Biochemist: The target is the Maltogenic Amylase C-terminal domain-containing protein from Enterococcus: MPVGNTEEINVEAALAAQNSLFYTYQKLIELRKELPVIVYGKYQVIETEEPNVLAYLRSLKKQKILVVVNFSDQKTTFPIGKYRVKQVLIQNYKKKITNNLLPYEAFSALIY

The starting minibinder is: MDIEKLVSKELKKLLKKAGIKLVVERTSDRQFILKIILKDKKGKKPNLVIFLEVPEDEVEEVIKHIYKKLKKRIKKSQ

The predicted pose of the binder on its target:
Amino acid sequence: MPVGNTEEINVEAALAAQNSLFYTYQKLIELRKELPVIVYGKYQVIETEEPNVLAYLRSLKKQKILVVVNFSDQKTTFPIGKYRVKQVLIQNYKKKITNNLLPYEAFSALIY
Amino acid sequence: MDIEKLVSKELKKLLKKAGIKLVVERTSDRQFILKIILKDKKGKKPNLVIFLEVPEDEVEEVIKHIYKKLKKRIKKSQ
Repeated sequence: MPVGNTEEINVEAALAAQNSLFYTYQKLIELRKELPVIVYGKYQVIETEEPNVLAYLRSLKKQKILVVVNFSDQKTTFPIGKYRVKQVLIQNYKKKITNNLLPYEAFSALIY
Repeated sequence: MDIEKLVSKELKKLLKKAGIKLVVERTSDRQFILKIILKDKKGKKPNLVIFLEVPEDEVEEVIKHIYKKLKKRIKKSQ
């Protein structure tokens, strides 16, 4: 058990996220088997106009995954219309993906 | 790869200010998972967890990217 320099963070994170973490982790394990881009995809930064939005691509051959995270406690935007979403993989809100990002909204999606 | 060097003291400060926990775990010889846990101490926002699975040769770049975005957030809130 890796308890060294991350012991406090690891324990607190595990306790706080137990239910949501378990479901999402199982989904990620299943996706990894189907999508080599999750394991082997090359990372590429997407520059965003909004300063608190983290966005990047993972690419392998024809497979592309878009990841978007709003690190703000405020609503913000990401121009999802620039991308052609094939399939949403993981998201932390239960809503349609639009240009509007809720506080701390995050998702990953296959794109064309 | 030395996980201790991946999450600097400065990044830990930014994470605490943002109410975010970042857990870095090795999942295999060449893979890491980054667990980004959004803490809402007031209980008004959903408890959100984000997983980023990252190959070993990209993990430093992803963490650096996270650092830059958190740094910009702190400047805006000042």

Structural biologist: All structures and outcomes here are computed predictions, not measurements.

Biochemist: Does swapping binder Glu4 to Asp and Ile66 to Gln give the target a stronger predicted partner?

Structural biologist: No, a far weaker one, so the starting design remains the parent. Ile66, in the second helix, packs against target Phe71, while loop residue Glu4 has no steady contact. The candidate has no reliable pose. Polar glutamine may suit that aromatic surface poorly, but neither swap is isolated.

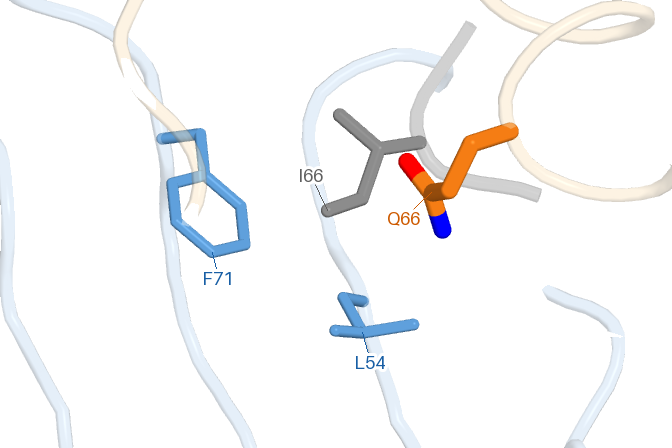
Ile66 to Gln near target Leu54 and Phe71, with the old side chain gray, the new orange and target residues blue. The close-ups each come from a single predicted structure, whose polar contacts are dashed; the text counts only contacts that most of the models share.

Biochemist: How would you categorise Ile3 to Ala with Lys39 to Leu?

Structural biologist: Affinity-neutral, as predicted. Neither loop position holds the target before or after, though the pose shifts.

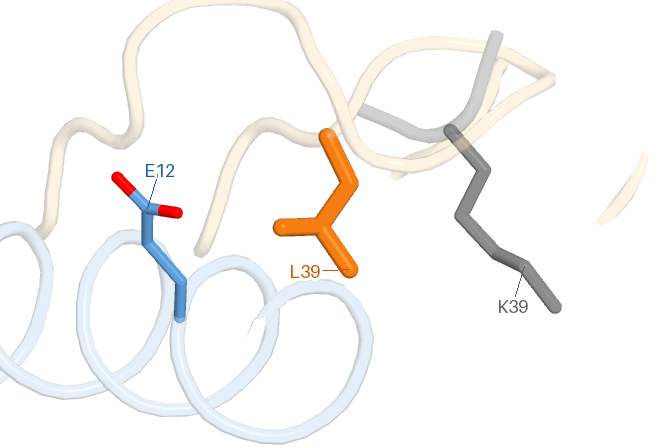
Lys39 to Leu, with target Glu12.

Biochemist: Does Val23 to Phe undermine the parent's modelled binding?

Structural biologist: No, it keeps pace. Neither side chain at this first-strand position engages the target, and some packing disappears elsewhere without evident cost.

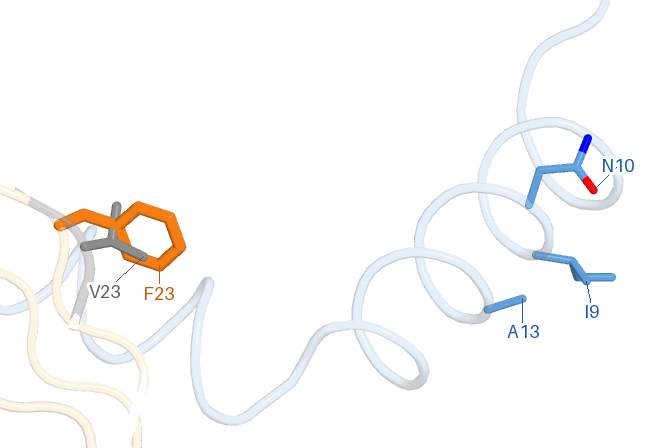
Val23 to Phe, with target Ile9, Asn10 and Ala13.

Biochemist: Does Lys69 to Tyr make a stronger predicted partner?

Structural biologist: No, a weaker one. From the second helix, lysine lies against target Pro51, Val53, Leu54 and Phe71 and hydrogen-bonds to Val53's backbone. Tyrosine leaves the pose uncertain, perhaps because a rigid ring fits poorly there.

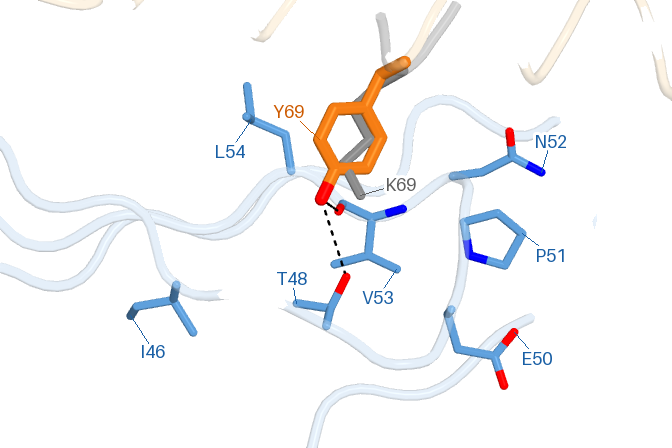
Lys69 to Tyr, with target Pro51, Val53 and Leu54.

Biochemist: Where do you place Val23 to Ala with Arg73 to Glu?

Structural biologist: Neutral for predicted affinity. Position 23 still makes no lasting contact. On the helix, arginine's hydrogen bonds to target Tyr104 and the Phe71 backbone give way to glutamate's bond to Ser72 and packing nearby. These may offset the like charge of target Asp73.

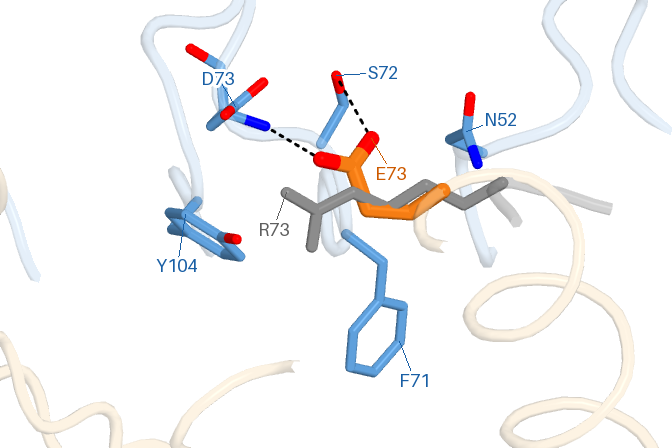
Arg73 to Glu, with target Phe71, Ser72, Asp73 and Tyr104.

Biochemist: Do Gln31 to Trp and Lys69 to Ser undermine predicted binding?

Structural biologist: Yes, they do, and no dependable pose emerges. The parent's loop residue Gln31 hydrogen-bonds to target Val39's backbone, which tryptophan may not manage, and serine seems too short to replace lysine's packing. Either could be responsible.

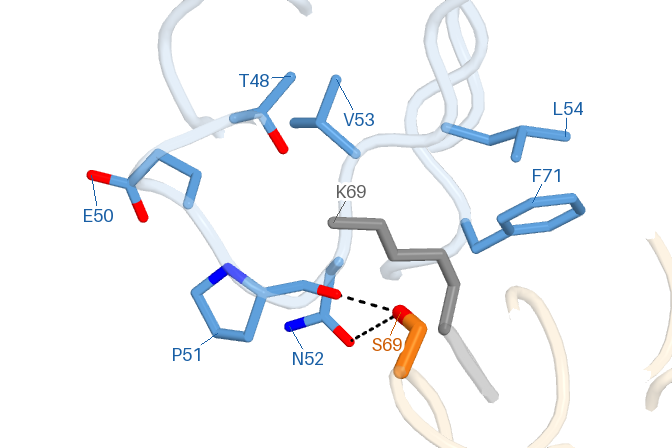
Lys69 to Ser, with target Pro51, Val53, Leu54 and Phe71.

Biochemist: Do Lys69 to Leu and Lys72 to Glu yield a stronger predicted partner?

Structural biologist: No, an equivalent one. Leucine loses the backbone hydrogen bond but keeps against target Leu54 and Phe71, while position 72 lets go of target Pro51. Aliphatic packing may matter more than charge at 69.

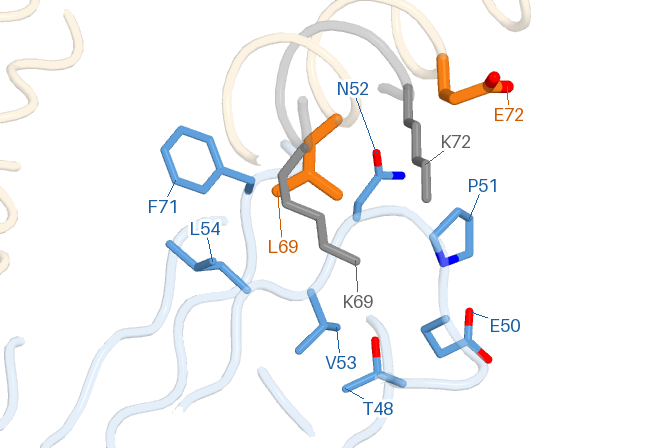
Lys69 to Leu and Lys72 to Glu, with target Pro51, Leu54 and Phe71.

Biochemist: How do you class Val49 to Ala with His65 to Tyr?

Structural biologist: Affinity-neutral in the prediction. Third-strand position 49 leaves target Leu21 and only grazes Asn92. On the helix, tyrosine keeps histidine's packing on target Val45 and Leu54, trading a hydrogen bond to Tyr43 for bonds to the Ile46 and Ala55 backbone.

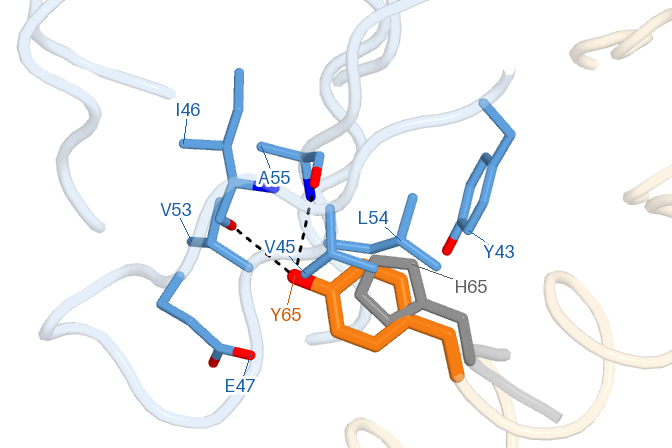
His65 to Tyr, with target Tyr43, Val45, Ile46, Leu54 and Ala55.

Biochemist: Do Pro46 to Val and Lys72 to Arg compromise modelled binding?

Structural biologist: Yes, severely, leaving no trustworthy pose. Pro46 has no steady target contact, and Lys72's packing on target Pro51 appears dispensable, so contacts don't explain it. Proline may help shape the binder's loop.

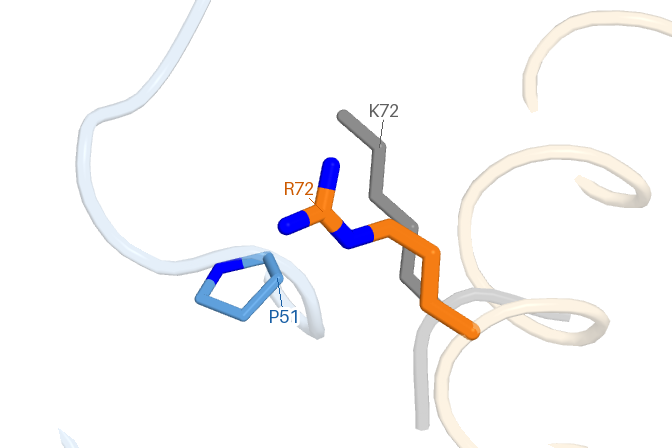
Lys72 to Arg, with target Pro51.

Biochemist: Is Ile66 to Tyr expected to make a stronger partner?

Structural biologist: No, a much weaker one, with no convincing pose. Isoleucine rests on target Phe71. Since the glutamine candidate also suffers, this spot probably prefers a compact, nonpolar side chain.

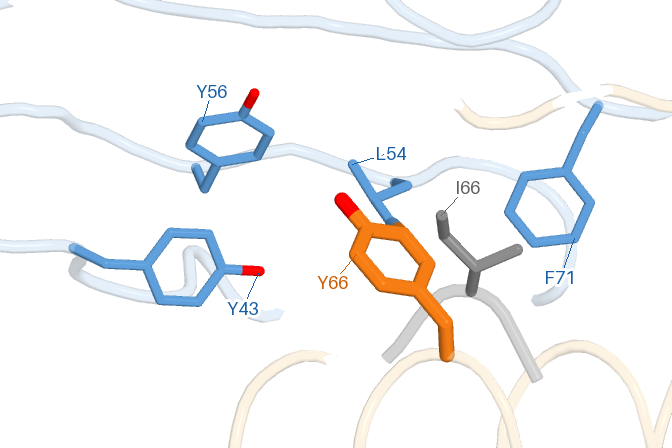
Ile66 to Tyr, with target Leu54, Tyr56 and Phe71.

Biochemist: Which category fits Ile50 to Arg?

Structural biologist: Affinity-reducing, by prediction. This third-strand isoleucine sits on target Val69 and Ala106. With arginine the pose is unresolved, plausibly because that greasy patch offers its charge no partner.

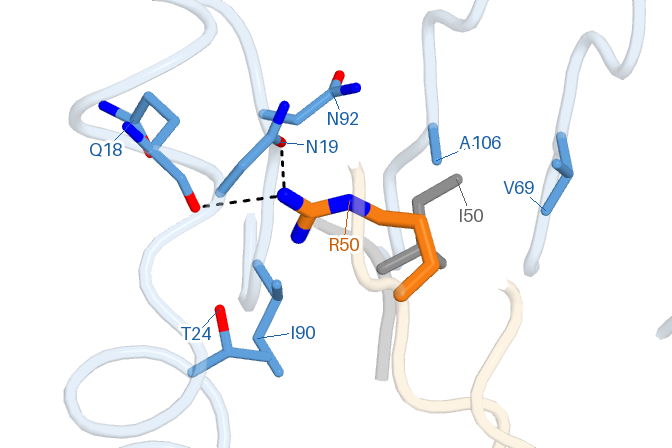
Ile50 to Arg, with target Val69, Ile90 and Ala106.

Biochemist: Do Leu22 to Glu and Lys45 to Arg undercut predicted binding?

Structural biologist: No, they keep pace. Strand position 22 stays off the target. As the pose shifts, the previously unengaged loop position 45 reaches target Tyr104 and binder Leu48 leaves it, perhaps an even trade.

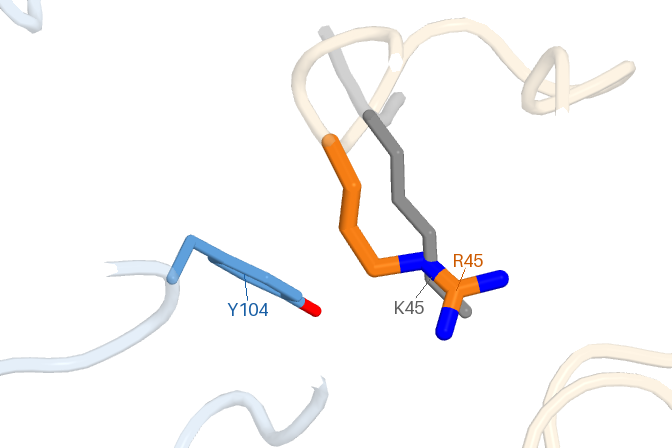
Lys45 to Arg beside target Tyr104, with the old binder overlaid on the new pose.

Biochemist: Do Gln31 to Leu and Leu52 to Asp give a stronger predicted partner?

Structural biologist: Yes, a stronger one, which becomes the parent. Leu31 gives up the backbone hydrogen bond to target Val39 but packs against Val39 and Arg32. In the third strand, Asp52 keeps leucine's contact with target Tyr56, adds a hydrogen bond to it and touches Val67.

The pose also moves: binder Glu25 and Lys35 now hydrogen-bond to target Tyr25, and binder Ile50 leaves its old patch. The gain may reflect this reseating, and neither swap can take sole credit.

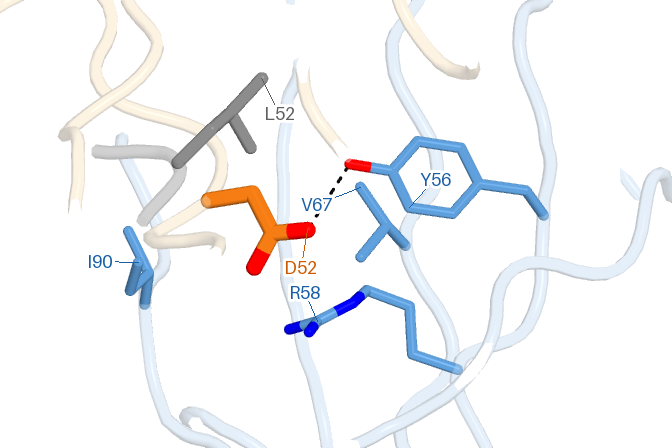
Leu52 to Asp, with target Tyr56, Arg58 and Val67.

Biochemist: How would you categorise Leu48 to Pro?

Structural biologist: Affinity-enhancing, as modelled, and it becomes the parent. Leucine touches target Leu21, whereas proline has no steady contact, and binder Asp52 loses target Val67. Contacts don't explain the gain; proline may stiffen the loop leading into the third strand.

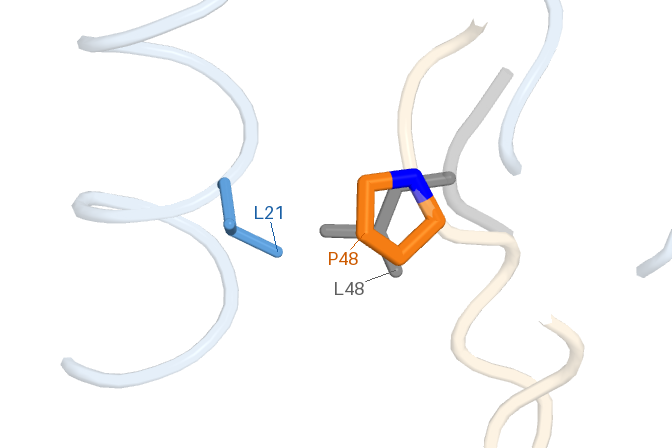
Leu48 to Pro, with target Leu21.

Biochemist: Do Val62 to Ala and Ile66 to Tyr undermine predicted binding?

Structural biologist: Yes, greatly. On the helix, alanine keeps valine's contact with target Tyr43 but loses Tyr56. Tyrosine packs on target Leu54, as the parent's isoleucine now does. Despite new strand contacts, binder Thr27 and Arg30 lose hydrogen bonds to target Arg32 and Tyr40. Changed bulk may unsettle the fit.

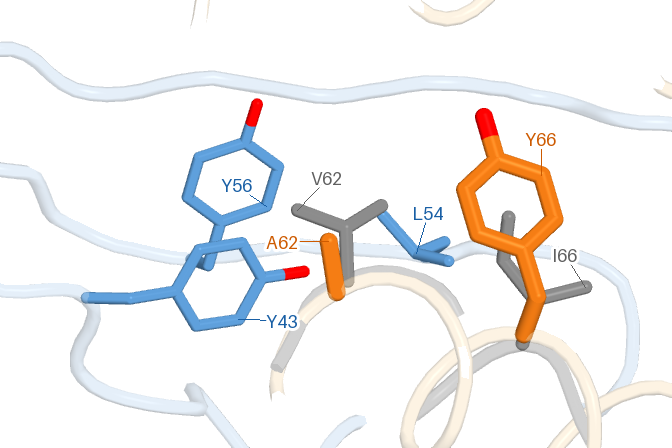
Val62 to Ala and Ile66 to Tyr, with target Tyr43, Leu54 and Tyr56.

Biochemist: Do Asn47 to Pro and Val49 to Ser make a stronger predicted partner?

Structural biologist: No, a far weaker one. The previously unengaged loop position 47 brushes target Asn92, and serine adds a hydrogen bond to valine's packing there. But binder Arg30 loses its bond to target Tyr40. Adjacent prolines might strain the loop, or serine might destabilise the strand.

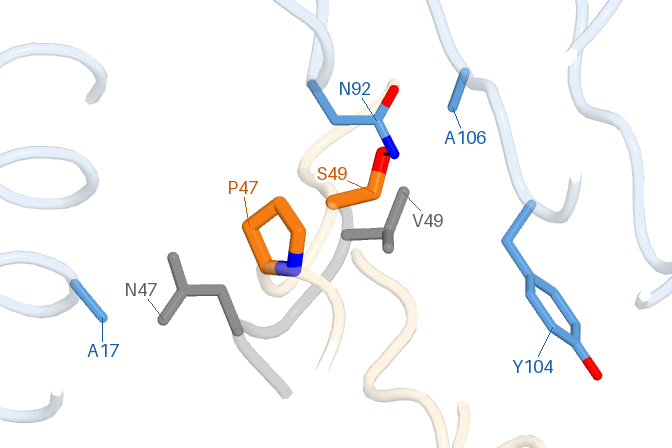
Val49 to Ser and Asn47 to Pro, with target Asn92, Tyr104 and Ala106.

Biochemist: Where does Lys76 to Arg fall?

Structural biologist: Neutral for predicted affinity. Late in the helix, either positive side chain merely skims target Glu49.

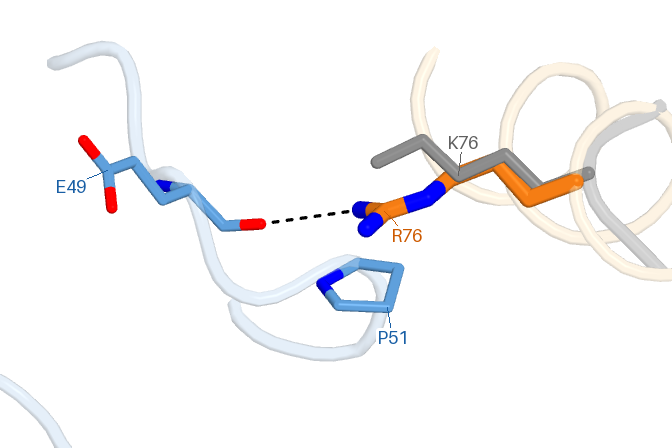
Lys76 to Arg, with target Glu49 and Pro51.

Biochemist: Do Leu31 to Tyr and Glu58 to Val erode modelled binding?

Structural biologist: Yes, sharply. Tyrosine keeps target Val39 but loses Arg32. On the helix, valine still touches target Tyr43 but lacks glutamate's hydrogen bond to its backbone and contact with Lys42. Binder Glu25, Thr27 and Arg30 also lose their hydrogen bonds, so the bulky ring may displace that region, though it isn't tested alone.

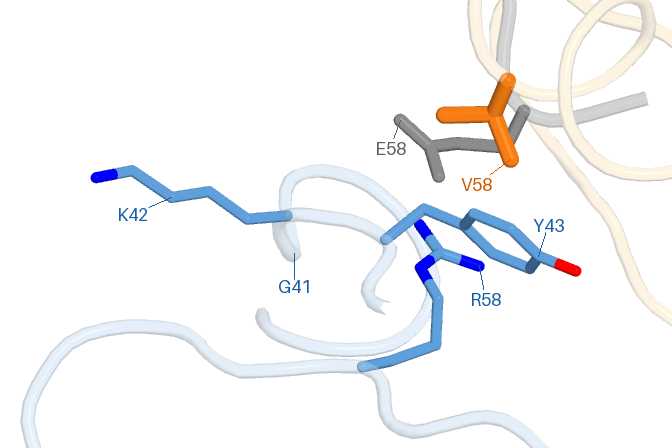
Glu58 to Val, with target Lys42, Tyr43 and Arg58.

Biochemist: Do Lys39 to Pro and Lys72 to Ala give a stronger predicted partner?

Structural biologist: No, a much weaker one. Neither lysine has a steady contact in the parent. Proline gains target Tyr104 and alanine gains Pro51, but the pose shifts and the hydrogen bonds from binder Glu25, Thr27 and Arg30 vanish, which probably outweighs the added packing.

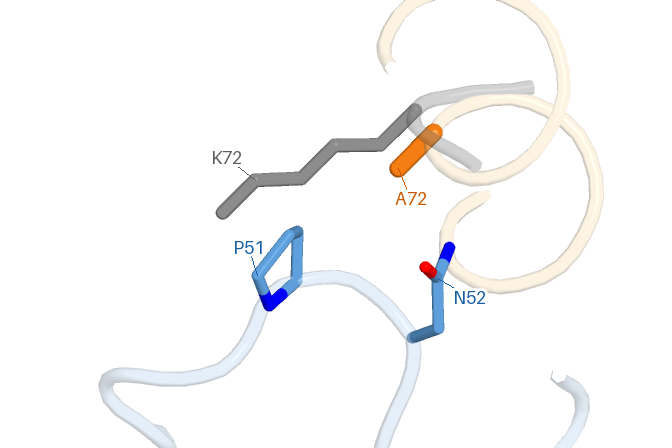
Lys72 to Ala near target Pro51 and Asn52, with the old binder overlaid on the new pose.

Biochemist: Which design is best overall?

Structural biologist: The one carrying Gln31 to Leu, Leu52 to Asp and Leu48 to Pro. Its predicted binding is far better than the start's, with a confidently modelled interface: MDIEKLVSKELKKLLKKAGIKLVVERTSDRLFILKIILKDKKGKKPNPVIFDEVPEDEVEEVIKHIYKKLKKRIKKSQ

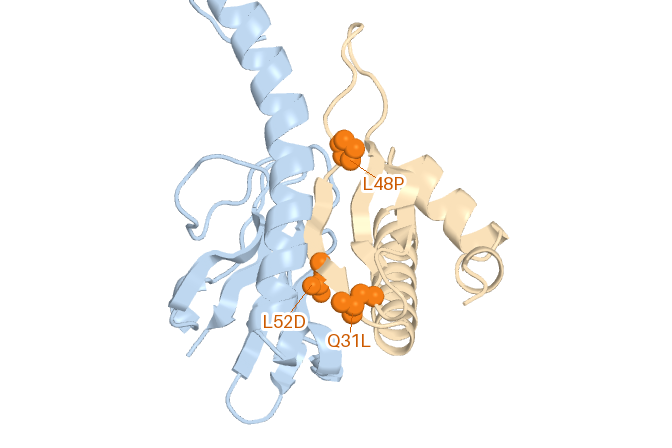
The final complex, target pale blue and binder pale orange, with side chains that differ from the start as orange spheres.

Biochemist: What does this target want from a binder?

Structural biologist: The predictions favor nonpolar packing edged with polar bonds. On the binder's strands, Ile33 and Ile50 cover the target helix around Tyr25, Phe51 meets target Val69, Asp52 bonds to target Tyr56, and Glu53 pairs with target Arg32. In the loops, they favor Leu31 against target Val39 and proline at 48.

On the helix, they favor Glu58, Val62 and a ring at 65 along target Tyr43 to Val45, compact Ile66 against target Leu54, and lysine or leucine at 69 against target Phe71.

They argue against tyrosine at 66 or 69, arginine at 50 and, more tentatively, large aromatics at 31. Preserve the hydrogen bonds from binder Glu25, Thr27 and Arg30 to target Tyr25, Arg32 and Tyr40: candidates that lose any of them have much weaker predicted binding, even when they gain contacts elsewhere.